# Binding a helix and strand of terephthalate 1,2-dioxygenase

A tryptophan, with its broad aromatic ring, marks this site on terephthalate 1,2-dioxygenase from Gammaproteobacteria. It sits on a short strand beside a helix bearing both charged and nonpolar side chains.

Target sequence: MNQTQRERIEALYADYVAAIDEDRLEEWPAFFKEHCLYRITNRRDFDRGLKHGAMWANSLGMLKDRISALREANIYEDHTYRHITSAFRVLESNEQEAWVNANFLVIRTMQNGDMSLFAAGTYQDHIVFEGNDTYLAERIVICDSQKLDTLLAIPL

Starting 68-residue minibinder: GKLNFNFPYVDISFLALIVTIFLKRNPGVKERKITEKDEDEFAKLVRSKSTPKYEKDDAKEFFRQVLN

Here is the predicted structure of the unmutated complex.
Amino acid sequence: MNQTQRERIEALYADYVAAIDEDRLEEWPAFFKEHCLYRITNRRDFDRGLKHGAMWANSLGMLKDRISALREANIYEDHTYRHITSAFRVLESNEQEAWVNANFLVIRTMQNGDMSLFAAGTYQDHIVFEGNDTYLAERIVICDSQKLDTLLAIPL
Amino acid sequence: GKLNFNFPYVDISFLALIVTIFLKRNPGVKERKITEKDEDEFAKLVRSKSTPKYEKDDAKEFFRQVLN
């Protein structure tokens, strides 16, 4: 992987978490390819090869529909979320794409100030470089806990 | 358990959001046993909110698991 590609992935990850944490959720789907995979599962199920999970989406349209539904349900309005992402590890790359892993933490702060660990785990990402643009073709979110709240989850 | 979240290739989190919307629009539903008409109306709501249309039976099964 060349240094320019590494810098582009770093920017992608920074912009991705900023969009979510700063409540610009309508910008989130655009980080993905039109035909993509976004999946949330847990370590146990993932290691067993099970294809189920809290979330599965294979198109930009599905991601947009999720954000619209989140806004209409309107139950995350008074919470603050903070994503912290580790440095990423490159598994494989070429001039057009990369497969990378990173660790993540998400802290939720309630309106009363109570802070809690919302999720922790690993991203398994497939990233594509198209001209000056960088996209997620695939993000598999692998949470460490089986007790992930599947109702009304923000993007991870 | 009572809830089976083993729906491969289904966005369970999205369906849960649509249940929330449905209950806001129909607050009496959680106070009574759901009917086939409630299931039909839920499936219609899911399909109106999704770009690729969900199968009606998948939506109804999720709805039954959540509210029964």

Every structure and effect described here comes from computation, not from measurement.

The binder's first helix lies against the target's helix and strand, with further contacts from the binder's N-terminal loop and the region around the end of its second helix. All mutations are in the binder. Each variant is built on, and compared with, the working design, meaning the best one so far.

## The first helix and its surroundings

What happens with I12P, at the start of the first helix, and A43V, in the second?

Result: Predicted affinity increases, and both mutations are kept. I12 forms a backbone hydrogen bond with target A54, whereas P12, lacking an amide hydrogen, rests against target G53 and A54. Binder S13 also gains contact with target M55. Proline often suits a helix's first turn, but V43, though off the interface, could contribute too.

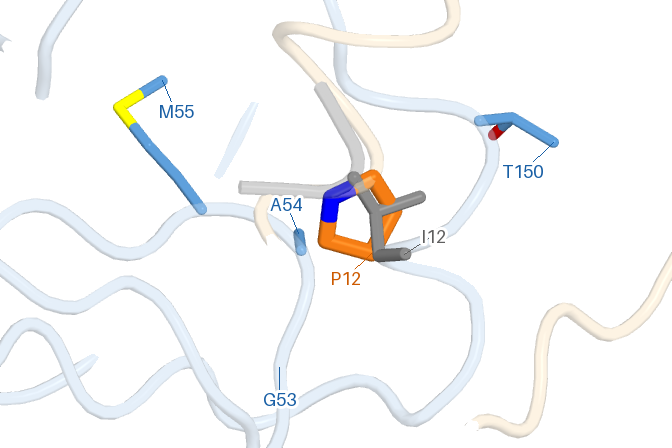
I12P near target G53, A54, M55 and T150, with the old side chain gray, the new one orange and target residues blue. In every panel, a dashed line is a polar contact in that particular model; the discussion ignores those that don't recur across predictions.

How does the binder respond to F5L and F14L?

Result: The pair is predicted to diminish binding greatly. F14 spreads across target D65, R66 and A69, while L14 reaches only D65. In the N-terminal loop, position 5 loses just a glancing contact with target H52, so the missing ring at 14 is the likelier cause.

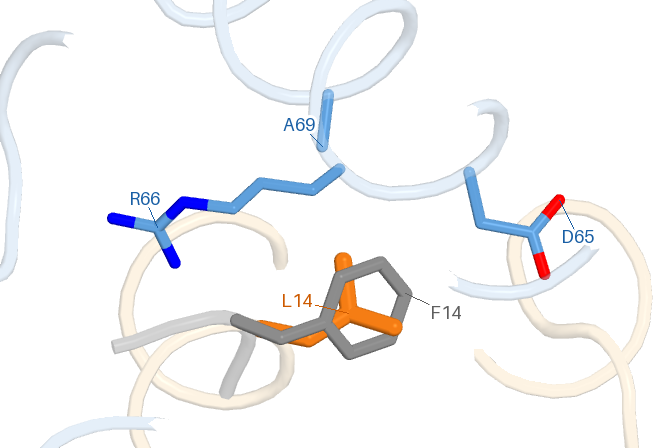
F14L beside target D65, R66 and A69.

What do S13F, in the first helix, and S50L, just past the second, do together?

Result: They are predicted to be severely damaging, and no reliable binding arrangement emerges. S13 touches target M55 and hydrogen-bonds to R66 and the A54 backbone, while S50 only grazes target D65. Phenylalanine probably cannot fit the serine's polar niche at 13, although neither mutation is tested alone.

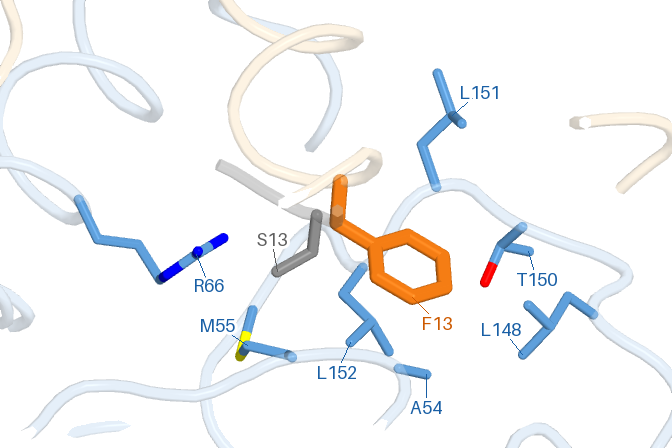
S13F among target A54, M55, R66, L148, T150, L151 and L152.

What follows from D11N, just before the first helix, and I21T, within it?

Result: Predicted affinity decreases. D11 lies against target M55 and W56; N11 keeps W56 and hydrogen-bonds to its backbone, but loses M55. I21 covers target A69, E72 and A73, and the smaller, polar T21 meets only E72. Binder Y9 also leaves target W56, and binder F14 leaves target R66. Thinner packing may outweigh the new bond.

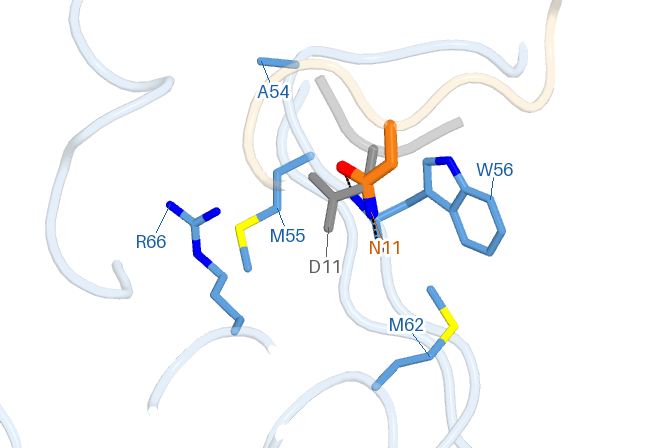
D11N with target A54, M55, W56, M62 and R66.

How does the first helix fare with L17V, T20A and R25D?

Result: This combination is expected to hurt. V17 retains leucine's contacts with target A69 and L70, while A20 trades packing on target A73 for a brush with I75. R25 forms a salt bridge with target E72, but D25 puts a negative charge beside that acid. Repulsion is a plausible explanation.

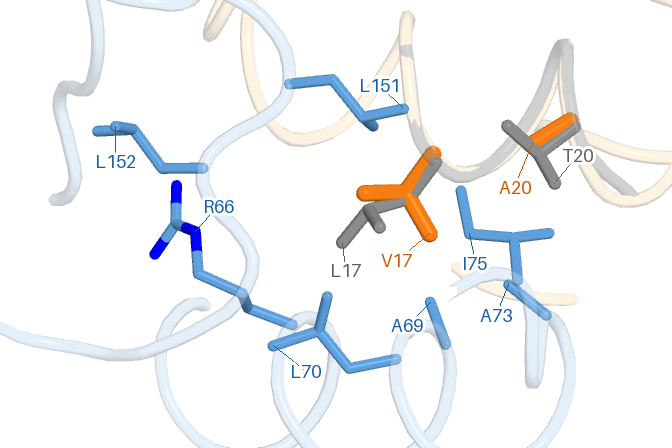
L17V and T20A facing target R66, A69, L70, A73, I75, L151 and L152.

## The loops on either side

What is the effect of Y9G and T51S, in separate binder loops?

Result: The pair is predicted to boost binding and joins the working design. Y9 rests on target W56, which G9 scarcely reaches. S51 preserves threonine's backbone and side-chain hydrogen bonds to target D65 and adds contact with G61. Glycine may free its loop, or serine may fit more closely; this variant cannot separate the two.

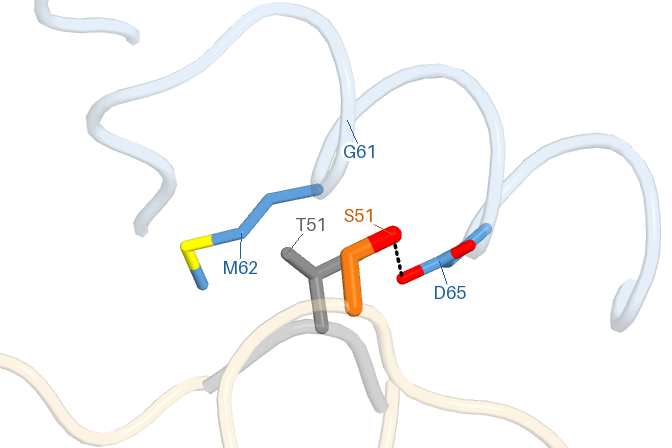
T51S next to target G61, M62 and D65.

What if those positions take G9L and S51H?

Result: Binding is predicted to weaken. L9 finds no lasting partner, losing even glycine's faint contact with target W56. H51 keeps the hydrogen bonds to target D65 and packs against it as well as G61. Elsewhere, binder P8 leaves target K51, and binder S13 loses a hydrogen bond to the target L152 backbone, suggesting that the added bulk shifts the fit.

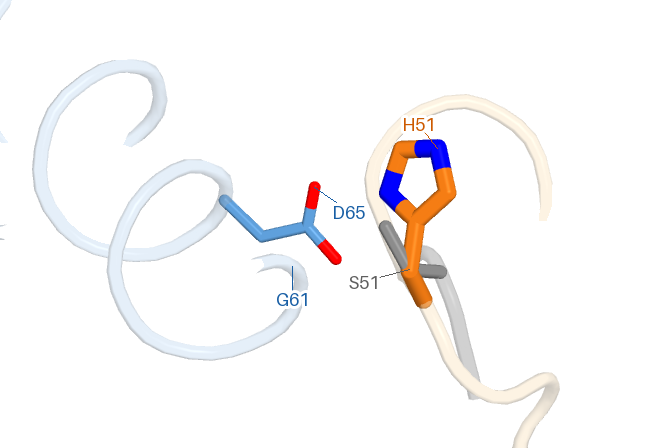
S51H beside target G61 and D65.

What does G9V do alone?

Result: The mutation is predicted to impair binding. V9 packs against target W56 more fully than glycine does, but neighboring binder P8 loses target K51, as it does in the leucine variant. The loop's shape seems to matter more here than touching the tryptophan.

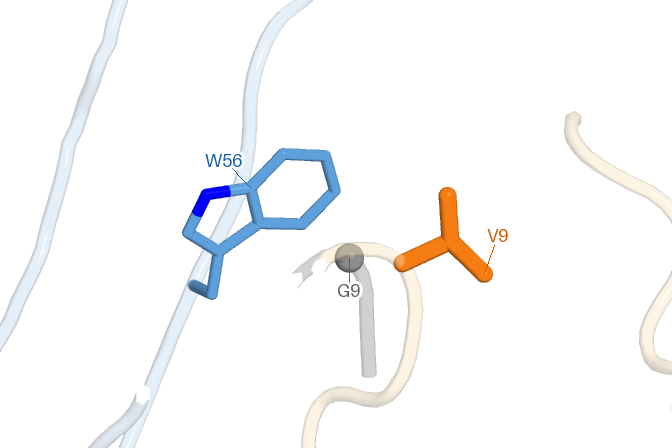
G9V beside target W56.

What about P52K, in the loop after the second helix?

Result: P52K is predicted to be advantageous and is carried forward. Both residues lie against target M62, and binder S51 loses contact with target G61, so the contacts do not explain the gain. A freer backbone or a positive charge near target D65 might help, though no salt bridge appears.

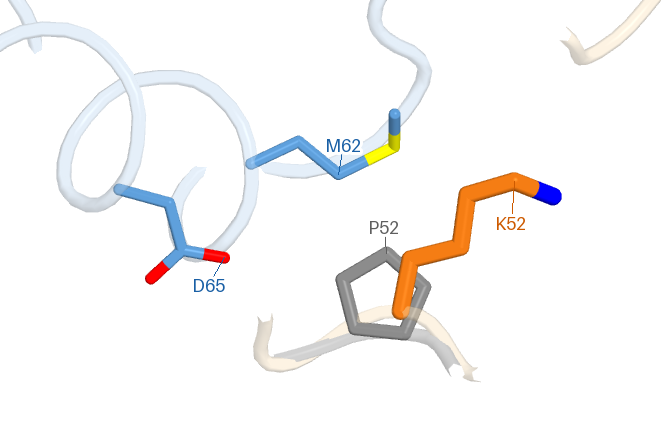
P52K near target M62 and D65.

How do K49I, at the end of the second helix, and K52H affect the interface?

Result: Predicted affinity falls. K49 pairs its charge with target E72, whereas I49 merely skims target D65, A69 and E72. H52 keeps target M62 and adds W56, while binder S13 loses its bond to the target L152 backbone. The lost salt bridge is a likely cost, though both lysines change at once.

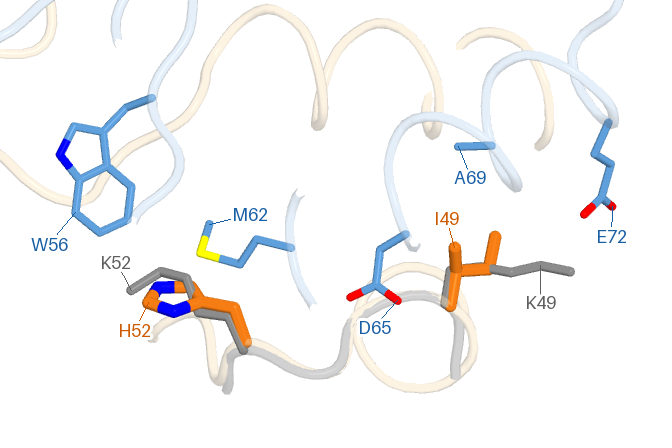
K52H and K49I with target W56, M62, D65, A69 and E72.

## The rim and the binder's body

What comes of T20A combined with the loop mutations F7E and I34V?

Result: They are predicted to be tolerated, and the working design stays as it is. Position 7 grazes target H52 either way, and 34 is off the interface. A20 loosens contact with target A73 and brushes I75. Hydrogen bonds from binder S13 to target L152 and binder K24 to target A73 also vanish, so those backbone contacts appear dispensable here.

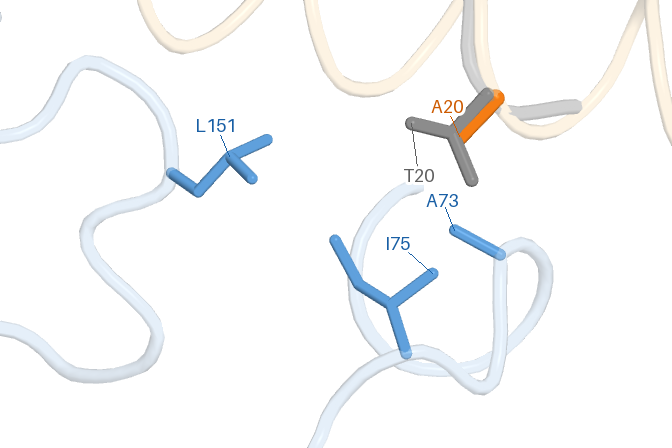
T20A near target A73, I75 and L151.

What happens with K2H near the N-terminus, E41G in the second helix and D58L in the third?

Result: The set is predicted to improve binding, and all three are retained. None of these positions holds a steady target contact before or after, although binder P12 gains packing on target A54. The effect may be indirect, and no single mutation can be credited.

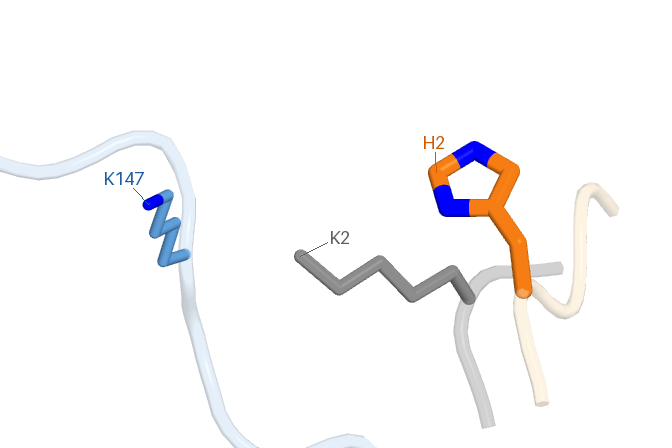
K2H with target K147.

What does V66A do in the third helix?

Result: Predicted affinity is essentially unchanged, and the mutation is not adopted. Neither valine nor alanine engages the target, which fits the lack of effect.

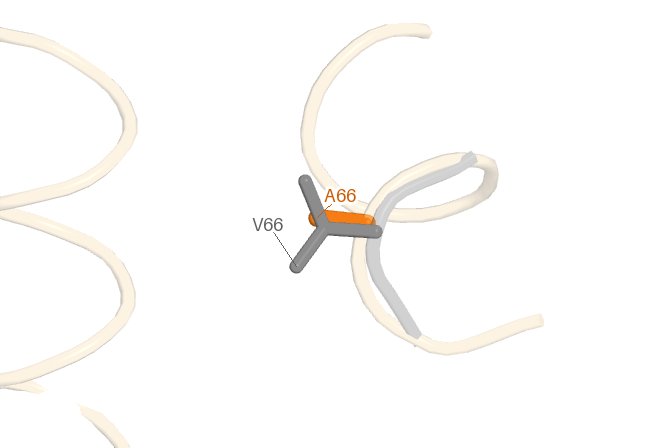
V66A, with no target residue close enough to be drawn.

## The target's charged helix and neighboring surface

How do P8S, in the N-terminal loop, and K49H fare?

Result: Predicted affinity decreases sharply. P8 lightly touches target K51 and H52, and S8 only H52. H49 packs against and hydrogen-bonds to target E72, but lysine's salt bridge is gone. As with isoleucine, a mostly neutral side chain seems a poor replacement, though losing proline's rigidity at 8 may also matter.

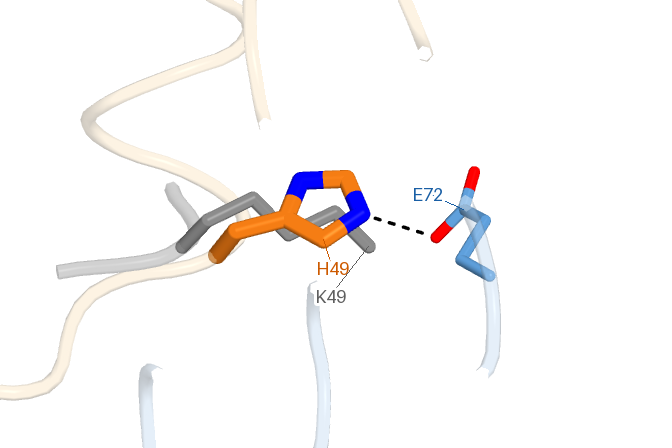
K49H beside target E72.

What is the effect of K56P, in the binder's third helix?

Result: It is expected to make little difference and is left out. Neither residue has a steady target contact. Binder H2 gains packing on target K147 and L148 and a hydrogen bond to the L148 backbone, with no evident benefit.

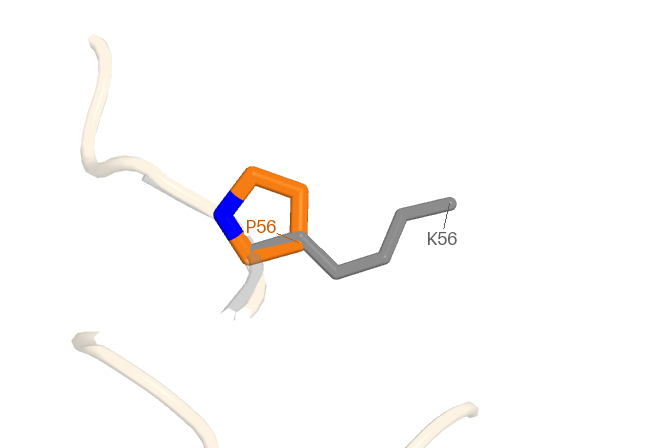
K56P, with no target residue near enough to be drawn.

What happens with D11E and I21H?

Result: They are predicted to impair binding severely, leaving the binder's placement uncertain. In the working design, D11 lies against target M55 and W56 and forms a salt bridge with R66, while I21 covers target A69, E72 and A73. Glutamate keeps the charge but may be too long, and histidine, like threonine, may be too polar at 21. Either could be responsible.

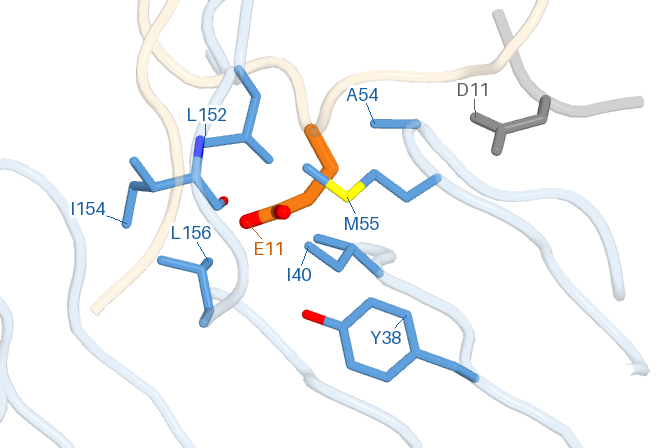
D11E laid onto the earlier design's pose, with target Y38, I40, A54, M55, L152, I154 and L156.

What do the adjacent loop mutations S50Q and S51V bring?

Result: Together they are expected to hurt. Q50 presses against target D65, which serine only grazes. V51 adds packing on target G61 and M62 and keeps the backbone hydrogen bond to D65, but has no hydroxyl for the side-chain bond. That loss plausibly outweighs the added contact.

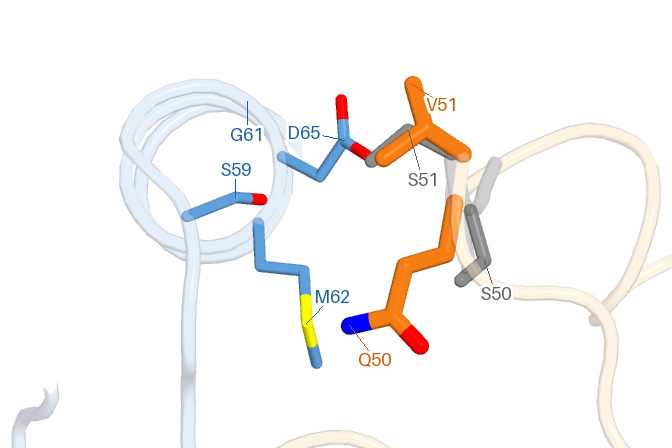
S51V and S50Q near target S59, G61, M62 and D65.

## What this target wants

The best design carries K2H, Y9G, I12P, E41G, A43V, T51S, P52K and D58L. It has a confidently modelled interface and is predicted to bind much better than the starting design.

Final sequence: GHLNFNFPGVDPSFLALIVTIFLKRNPGVKERKITEKDEDGFVKLVRSKSSKKYEKDLAKEFFRQVLN

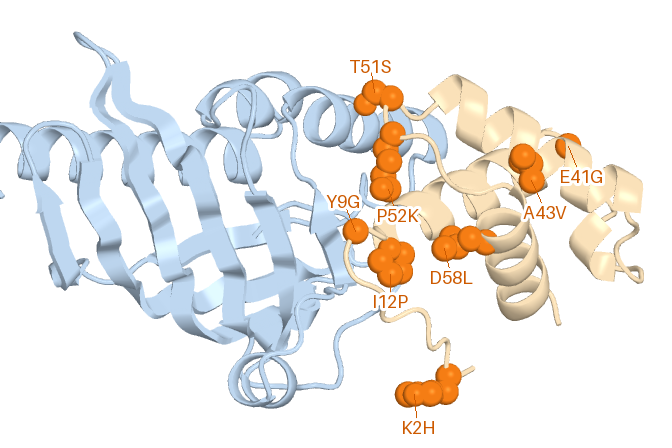
The final complex, with the target pale blue, the binder pale orange and side chains that differ from the start shown as orange spheres.

The predictions favor a nonpolar face along the target helix: an aromatic ring at binder position 14 over target D65, R66 and A69, with aliphatic L17 and I21 covering the stretch from target A69 to A73. At the target strand, they favor short polar residues, with binder D11 and S13 both engaging target R66, and proline between them against target A54.

The target's acids call for complementary partners: binder R25 and K49 for E72, and a small hydroxyl side chain at binder 51 for D65. Binder position 52 favors lysine against target M62, and position 9 favors glycine over valine.

The predictions argue against bulk at binder positions 11 and 13, polar residues at 21, an acid at 25 and loss of charge at 49, though these lessons come from combined mutations. Extra contacts alone are a poor guide, since several variants gain them while predicted affinity holds steady or falls.